The target is the ribonuclease P protein component from the PVC group.

Target sequence: MSTRLPGAKYRSVFDSGRVLKGRLMSAWVVRKPDAGRQAGVVVSKKSFHDAVDRNRAKRIMREAFRLSVDQVPGDSDWVLVGRSSLRGKKVADVAAELRWMCGRC

Starting nanobody, numbered sequentially rather than by an antibody scheme: QVQLVESGGGLVQPGGSLRLSCAASGFTNGLLNMGWFRQDPGKEREFVAALDRVFDDTAYADSVKGRFTISRDNAKNTLYLQMNNPKPEDTAVYYCARSYPGYDYENAEDAAYWGQGTQVTVSS

Predicted structure:
């Protein structure tokens, strides 16, 4: 089971998803029958100037989502947008915020 | 079936004012990462102003800063551009655009949806 949202689905999640604002990231979440515990990740050059920092942020968000998959609703597709406050944080910090978000979607 | 429809364009005198509207439909989560671009015939679309509500940010092109104000009315699903003290060089077709969060909202190539445009002419 892949937890990575296909690039073709980002647009629909952004257009119709419920927005959850956290300290480390914002999430767009769609609940629908053909969705299934997948997340896309996005960071901006405005928030993360260096490519290395952007790649690390994306990696941390993906790993946190994968480790939290048992708490993610089975009919949900997500896009996670990293905020600058994510810089220097660890997978466990992001996973905690994801758990909080999962209780609210 | 995302639709963006601009209105409010027309002829305006230098030093006057004009307000453009962009009625938006076909999405359910409001007017995130919306902006205005403008274009002269035969040229590339030029960034004017943007709202990014995920990062609580507004941005303006240097050429319009202090004169133009971008705003929104979520109840009407409408984006506005208030054009105060317009100059002849502000004459252009103005386009409403939507781009996704985290993408470069100043780059026309990152826009996902466009309106049809509304002409603004500032008399000299």

All structures and outcomes here were predicted by a computer model, not measured.

## Mutant 1: Phe55, Tyr100, Tyr113

The first mutant changed the nanobody's Phe55 to Leu, Tyr100 to Trp and Tyr113 to Gln. Phe55, in CDR2, had rested against the target's Val81 and Arg83. In CDR3, Tyr100 had covered target Arg11, Phe14 and Asp15, hydrogen-bonding to Arg11, while Tyr113 had hydrogen-bonded to Asp15.

Against the starting baseline, the mutant was predicted to bind more weakly. The model could not place it reliably, leaving the cause unclear.

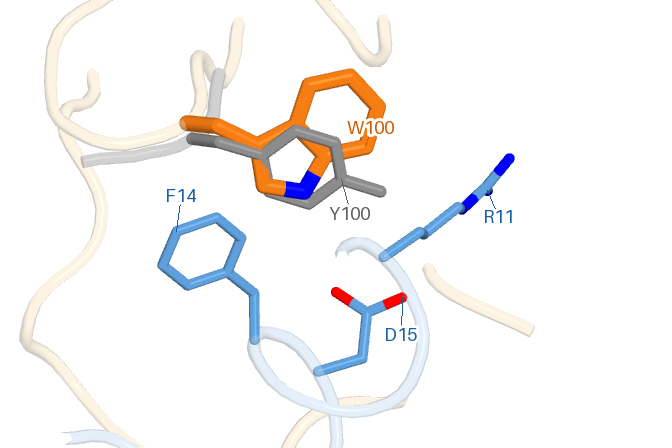
Tyr100 to Trp, with the old side chain gray, the new one orange, and target Arg11, Phe14 and Asp15 blue. These views use one predicted model apiece and draw its polar contacts as dashes; only those that persist from model to model count as bonds in the text.

## Mutant 2: Asp52, Ala112

Next came Asp52 to Asn in CDR2 and Ala112 to Asp in CDR3. Asp52 had no stable target contact, and Ala112 only grazed target Arg11.

Compared with the baseline, this binder showed a predicted loss of affinity. Its position was uncertain, so there was no evidence that the new aspartate paired with the arginine.

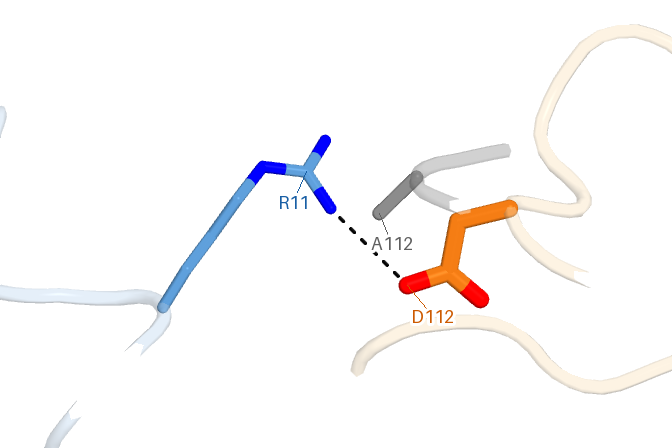
Ala112 to Asp beside target Arg11.

## Mutant 3: Phe27, Phe55, Ala112

This mutant combined Phe27 to His in CDR1, Phe55 to Thr and Ala112 to Tyr. The old residues had touched the target at Asp15, at Val81 and Arg83, and faintly at Arg11, respectively.

Predicted affinity turned out lower. No dependable complex emerged to show which mutation mattered.

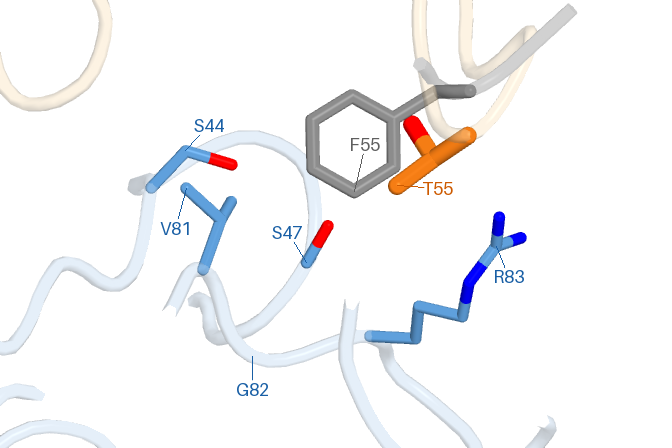
Phe55 to Thr near target Val81 and Arg83.

## Mutant 4: Leu32, Phe55, Tyr113

The mutations were Leu32 to Phe in CDR1, Phe55 to Val and Tyr113 to Gly. Leu32 had leaned on target Trp28, Phe55 on target Val81 and Arg83, and Tyr113 had bonded to target Asp15.

The model suggested that recognition was essentially unaffected, and the baseline stayed. None of the new residues held a steady contact, and binder Phe27 and Thr28 lost theirs. However, binder Leu31 met target Val19 and binder Glu106 met target Lys46, perhaps compensating. Phe55 and Tyr113 were apparently replaceable.

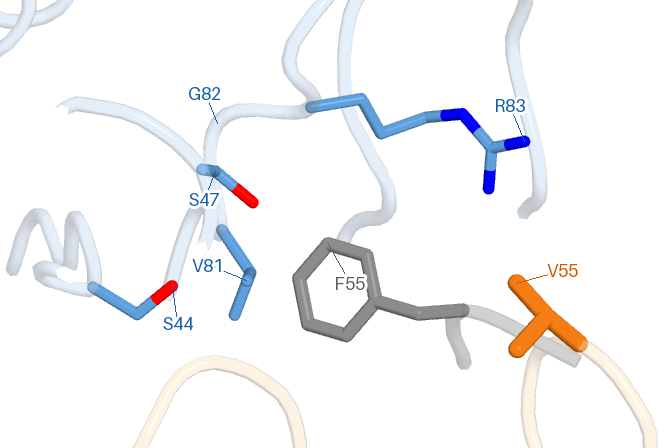
Phe55 to Val near target Val81 and Arg83.

## Mutant 5: Asp56, Tyr100, Tyr113

Asp56 to Tyr altered a CDR2 residue that brushed target Lys21. Tyr100 to Glu and Tyr113 to Asp replaced rings that contacted target Asp15.

Relative to the baseline, this mutant was expected to bind far worse. Its placement was unresolved, but the new carboxylates may have repelled Asp15, and glutamate lacks a ring to lay against target Phe14.

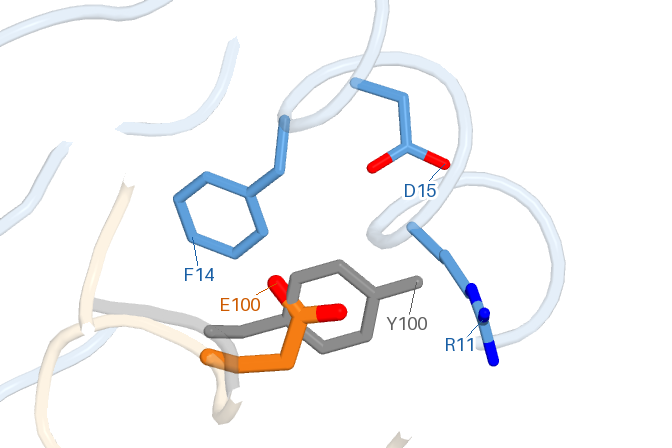
Tyr100 to Glu with target Arg11, Phe14 and Asp15.

## Mutant 6: Val54, Pro101

Val54 to Gln in CDR2 came with Pro101 to Ile in CDR3. Val54 had touched target Trp28 and made a backbone hydrogen bond to target Arg83. Pro101 had nestled among the target's Phe14, Trp28 and Val81.

The prediction was weaker binding than the baseline, with no clear binding mode. Possibly this hydrophobic patch suited neither a polar glutamine nor the loss of proline's compact ring.

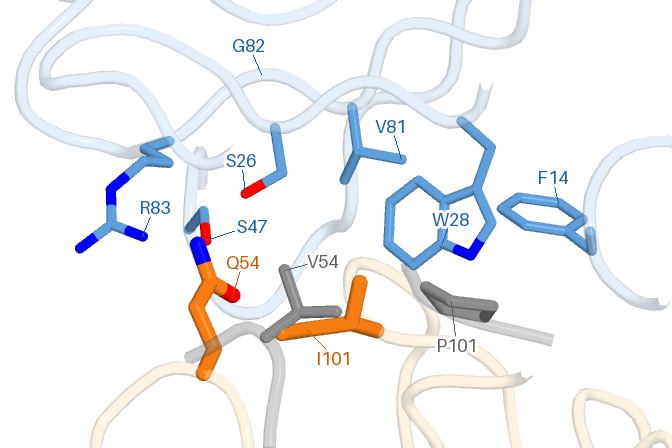
Pro101 to Ile and Val54 to Gln around target Phe14, Trp28, Val81 and Arg83.

## Mutant 7: Pro101, Tyr103, Tyr105

Within CDR3, Pro101 to Ile joined Tyr103 to Glu and Tyr105 to His. Pro101 had occupied the hydrophobic patch, Tyr103 had no consistent partner, and Tyr105 had hydrogen-bonded to target Lys46.

This binder showed a loss of computed affinity against the baseline. It could not be positioned confidently, though the recurring isoleucine was a plausible suspect.

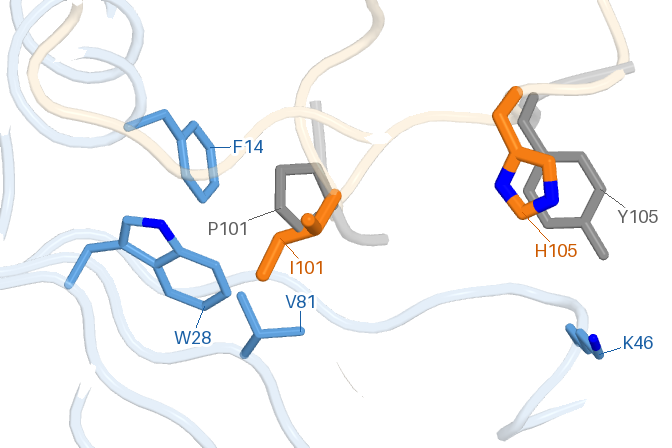
Pro101 to Ile and Tyr105 to His, overlaid on the earlier pose, with target Phe14, Trp28, Lys46 and Val81.

## Mutant 8: Gly102, Tyr103, Asp110

This CDR3 mutant carried Gly102 to Val, Tyr103 to Glu and Asp110 to Glu. Only Gly102 had reached the target, skimming its Val42, Val43 and Ser44.

Modelled affinity came out lower. Without a trustworthy structure, one guess is that valine crowded a spot that needed glycine's small size or flexibility.

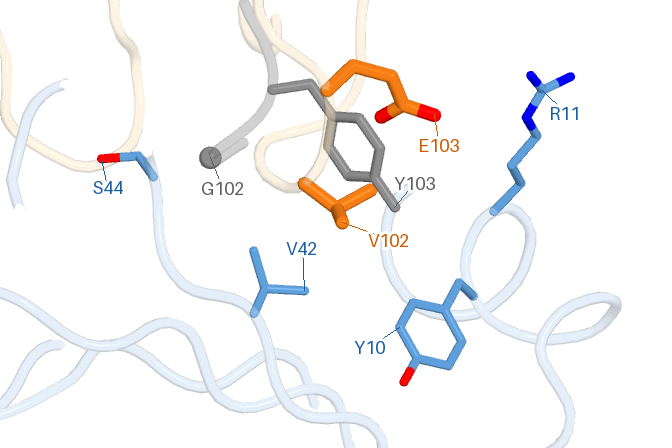
Gly102 to Val and Tyr103 to Glu near target Tyr10, Arg11, Val42 and Ser44.

## Mutant 9: Gly102, Tyr103, Ala112

Here the mutations were Gly102 to Ile, Tyr103 to Glu and Ala112 to Asp. Gly102 had lightly touched target Val42 through Ser44, Tyr103 had no regular contact, and Ala112 had just reached target Arg11.

The model suggested that they hindered recognition, and it offered no firm arrangement. Both a branched residue at 102 and Asp112 had appeared in earlier setbacks, so either could have contributed.

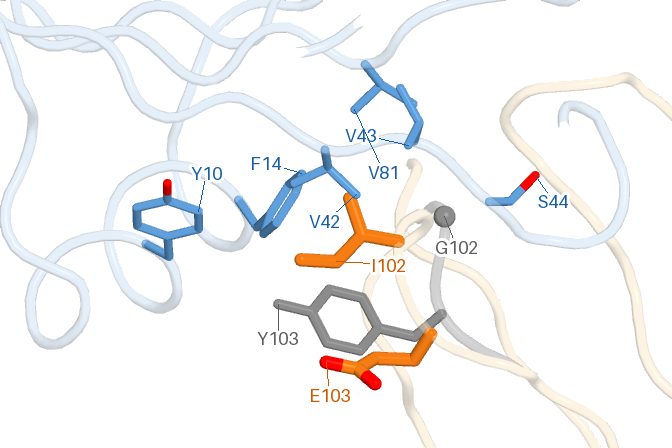
Gly102 to Ile and Tyr103 to Glu, overlaid on the earlier pose, near target Tyr10, Phe14 and Val42 through Ser44.

## Mutant 10: Tyr100, Pro101

Tyr100 to Val and Pro101 to Leu replaced neighbors that together covered the target's Arg11, Phe14, Asp15, Trp28 and Val81.

Relative to the baseline, the pair was predicted to bind far worse. The new contacts were undetermined, but since both replacements were hydrophobic, greasiness alone was probably not enough for this surface.

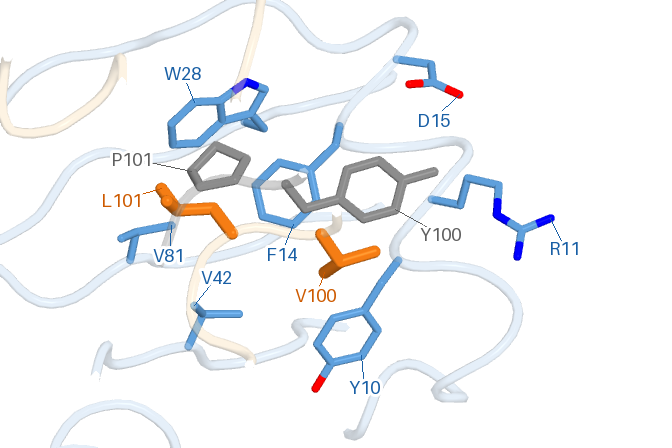
Tyr100 to Val and Pro101 to Leu with target Arg11, Phe14, Asp15, Trp28 and Val81.

## Mutant 11: Tyr103, Tyr105

Tyr103 to Glu was now paired with Tyr105 to Arg. Tyr103 had lacked a lasting contact, while Tyr105 had hydrogen-bonded to target Lys46.

This mutant was predicted to bind far more tightly and became the baseline. Glu103 formed a salt bridge with target Arg11, and binder Leu32 gained target Phe14. Binder Pro101 lost target Trp28, and Tyr113 lost its bond to target Asp15.

The salt bridge seems the likeliest explanation, since Arg105 sat near the like-charged Lys46, though neither mutation was tested alone. In mutants 7 to 9, the accompanying mutations may have masked any benefit from Glu103.

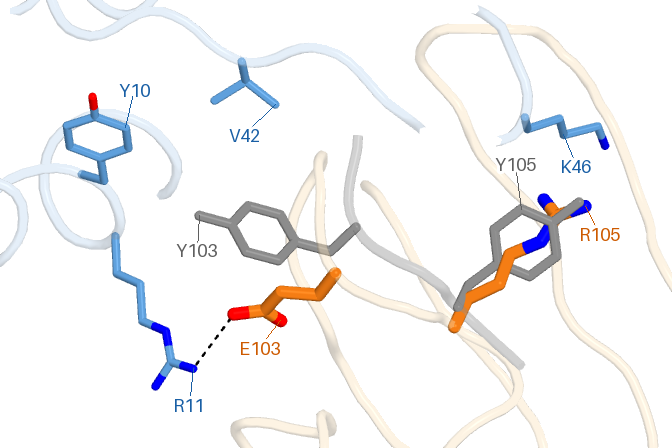
Tyr103 to Glu and Tyr105 to Arg with target Arg11 and Lys46.

## Mutant 12: Asp110, Ala111

The new baseline received Asp110 to Glu and Ala111 to Tyr in CDR3. Asp110 had been in glancing contact with target Arg11, and Ala111 had no stable partner.

The resulting binder showed a large predicted loss of affinity. Neither new residue engaged the target steadily. Binder Tyr100 traded target Asp15 for a hydrogen bond to Arg11, and Leu32 left target Phe14. An indirect loop rearrangement may have outweighed gains such as a salt bridge from binder Asp56 to target Lys21.

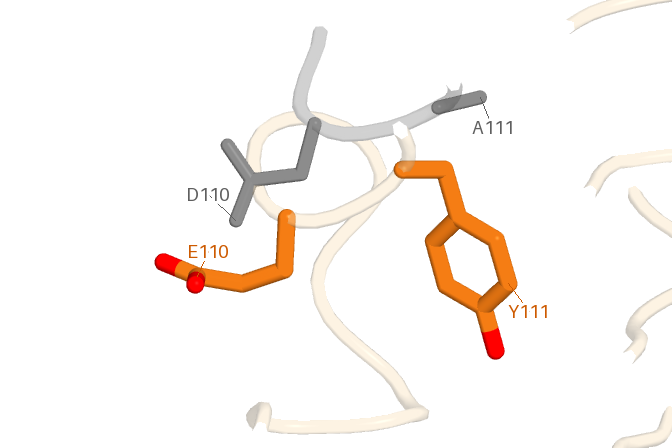
Asp110 to Glu and Ala111 to Tyr, with no target residue close enough to draw.

## Mutant 13: Pro101, Ala112

Pro101 to Gly was combined with Ala112 to Val. In this baseline, Pro101 sat against target Phe14 and Val81, and Ala112 against target Arg11.

Computed affinity turned out much lower. Val112 still met Arg11, but Gly101 only brushed target Ser26 and Trp28. The nanobody shifted, making some new contacts but breaking the salt bridge from its Asp57 to target Lys46. Glycine probably left the hydrophobic patch underfilled and loosened the loop.

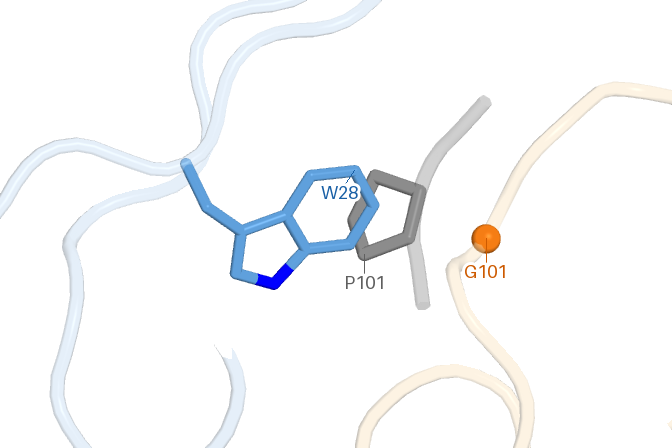
Pro101 to Gly near target Trp28, with the old binder overlaid on the new pose.

## Mutant 14: Val54, Tyr100

Val54 to Gly removed a side chain lying against target Trp28. Tyr100 to Phe took the hydroxyl from a residue that spanned target Arg11, Phe14 and Asp15 and now hydrogen-bonded to Asp15.

The model suggested that this impaired recognition. Gly54 only grazed target Lys21, while Phe100 kept Arg11 and Phe14 but lost Asp15. Binder Tyr113 regained its bond to Asp15, yet the salt bridges from binder Asp57 and Glu103 disappeared. Both the hydroxyl and the valine's bulk may have mattered.

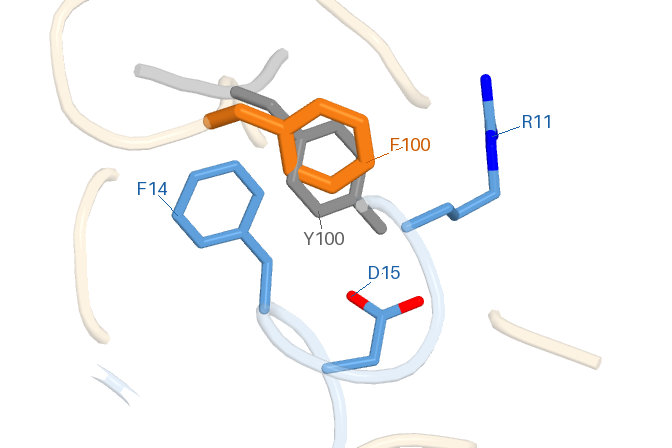
Tyr100 to Phe with target Arg11, Phe14 and Asp15.

## Mutant 15: Asn29, Pro101

Asn29 to Trp in CDR1 accompanied Pro101 to Ile. Asn29 had hydrogen-bonded to the target backbone at Phe14 and Gly17 and touched Asp15, while Pro101 met target Phe14 and Val81.

Relative to the baseline, much worse binding was expected. No reliable pose was found, but tryptophan would be unlikely to reproduce the small amide's hydrogen bonds, and the proline was gone too.

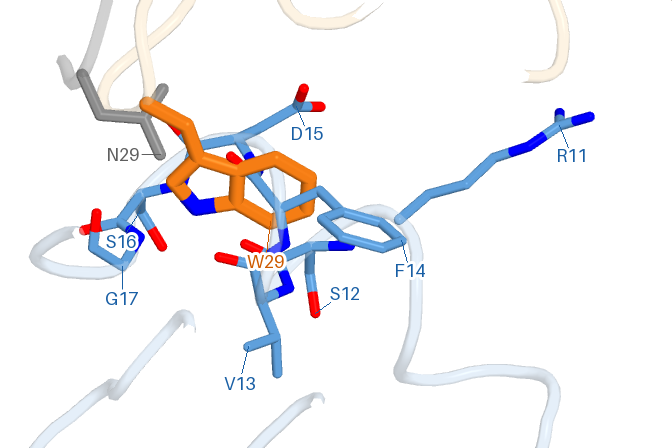
Asn29 to Trp, overlaid on the earlier pose, beside target Arg11 through Gly17.

## Mutant 16: Arg105, Ala112

The reversion Arg105 to Tyr came with Ala112 to Asp. Arg105 had been close to target Lys46, and Ala112 had rested on target Arg11.

The mutant was predicted to bind far more weakly than the baseline, and its geometry was uncertain. Either Arg105 was more useful than it looked, or Asp112 was disruptive, perhaps by crowding negative charge near binder Glu103.

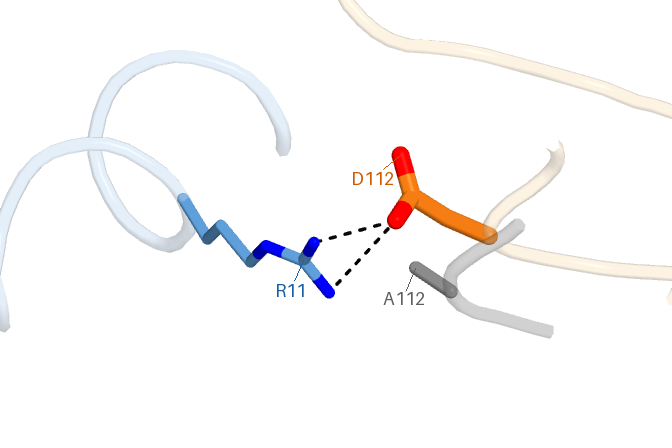
Ala112 to Asp next to target Arg11.

## Mutant 17: Phe55, Pro101

This pair was Phe55 to Leu and Pro101 to Tyr. Phe55 by now only skimmed target Ser44, Ser47, Val81 and Gly82, whereas Pro101 pressed against target Phe14 and Val81.

Compared with the baseline, modelled affinity fell steeply. The model settled on no convincing complex. Tyrosine may have been a poor fit for the space and backbone shape that suited proline.

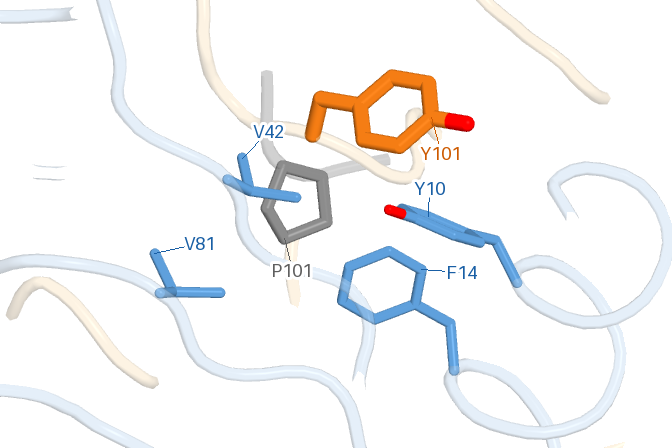
Pro101 to Tyr among target Tyr10, Phe14, Val42 and Val81.

## Mutant 18: Tyr100, Glu103, Ala112

Tyr100 to Gln, Glu103 to Asp and Ala112 to Glu all changed residues contacting target Arg11. Tyr100 had also held target Phe14 and Asp15.

Predicted affinity came out far lower. The new contacts could not be read, but losing the ring and shortening the salt-bridging side chain could each have contributed.

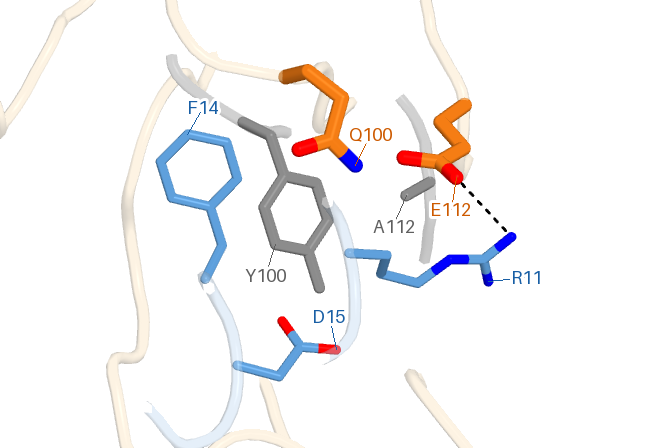
Tyr100 to Gln and Ala112 to Glu with target Arg11, Phe14 and Asp15.

## Mutant 19: Met34, Phe55, Ala111

This mutant carried Met34 to Ala in CDR1, Phe55 to Asp and Ala111 to Tyr. Only Phe55 had touched the target, loosely, around its Ser44, Ser47, Val81 and Gly82.

The model suggested greatly enhanced recognition, and all three mutations were kept. Asp55 lay against target Arg83, formed a salt bridge with it and hydrogen-bonded to the backbone of target Ser84. Binder Arg53 gained target Trp28 and Val54 gained target Val81 and Arg83, while binder Phe27 and Thr28 lost contacts with target Asp15.

Swapping a loose ring for a complementary charge probably helped. Ala34 and Tyr111 made no steady contacts, though indirect effects cannot be excluded.

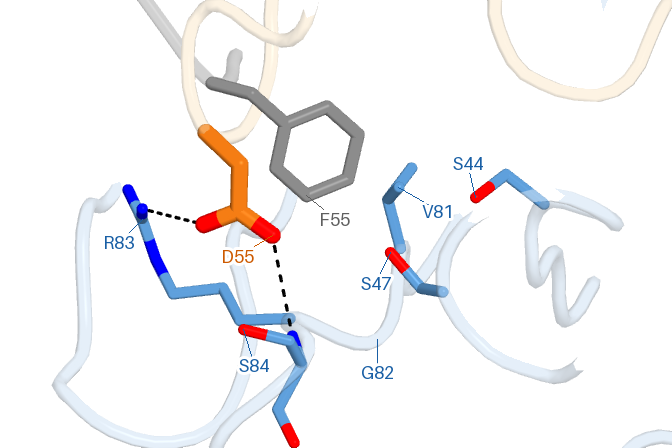
Phe55 to Asp with target Val81, Arg83 and Ser84.

## What the predictions favor

The best design was mutant 19, which differed from the start by Met34 to Ala, Phe55 to Asp, Tyr103 to Glu, Tyr105 to Arg and Ala111 to Tyr. It was predicted to bind far better than the start, with a confidently modelled interface.

Final sequence: QVQLVESGGGLVQPGGSLRLSCAASGFTNGLLNAGWFRQDPGKEREFVAALDRVDDDTAYADSVKGRFTISRDNAKNTLYLQMNNPKPEDTAVYYCARSYPGEDRENAEDYAYWGQGTQVTVSS

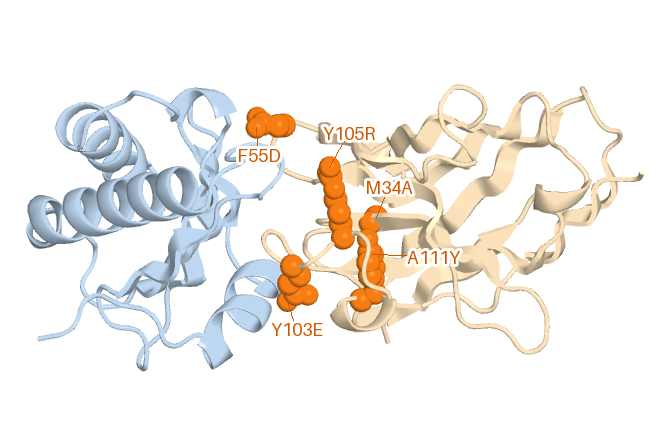
The final complex, with the target pale blue, the binder pale orange and the mutated side chains as orange spheres.

The predictions favor a snug hydrophobic center, with binder Leu32, Val54 and Pro101 covering the target's Phe14, Trp28 and Val81. Beside it, they favor tyrosine at 100, offering a ring to target Phe14 and a hydrogen bond to Asp15, and a small amide at 29 to bond with the target backbone. Around that center, they favor matched charges: binder Asp55, Asp57 and Glu103 facing target Arg83, Lys46 and Arg11, respectively, and binder Arg98 facing target Asp15.

They argue against replacing Tyr100 or Pro101, enlarging Gly102, or putting an acid or a larger side chain at Ala112. Every mutant with such a change was predicted to bind worse, although each carried other mutations too. Negative charge seems useful on this target where it can reach a basic side chain while leaving the hydrophobic center intact.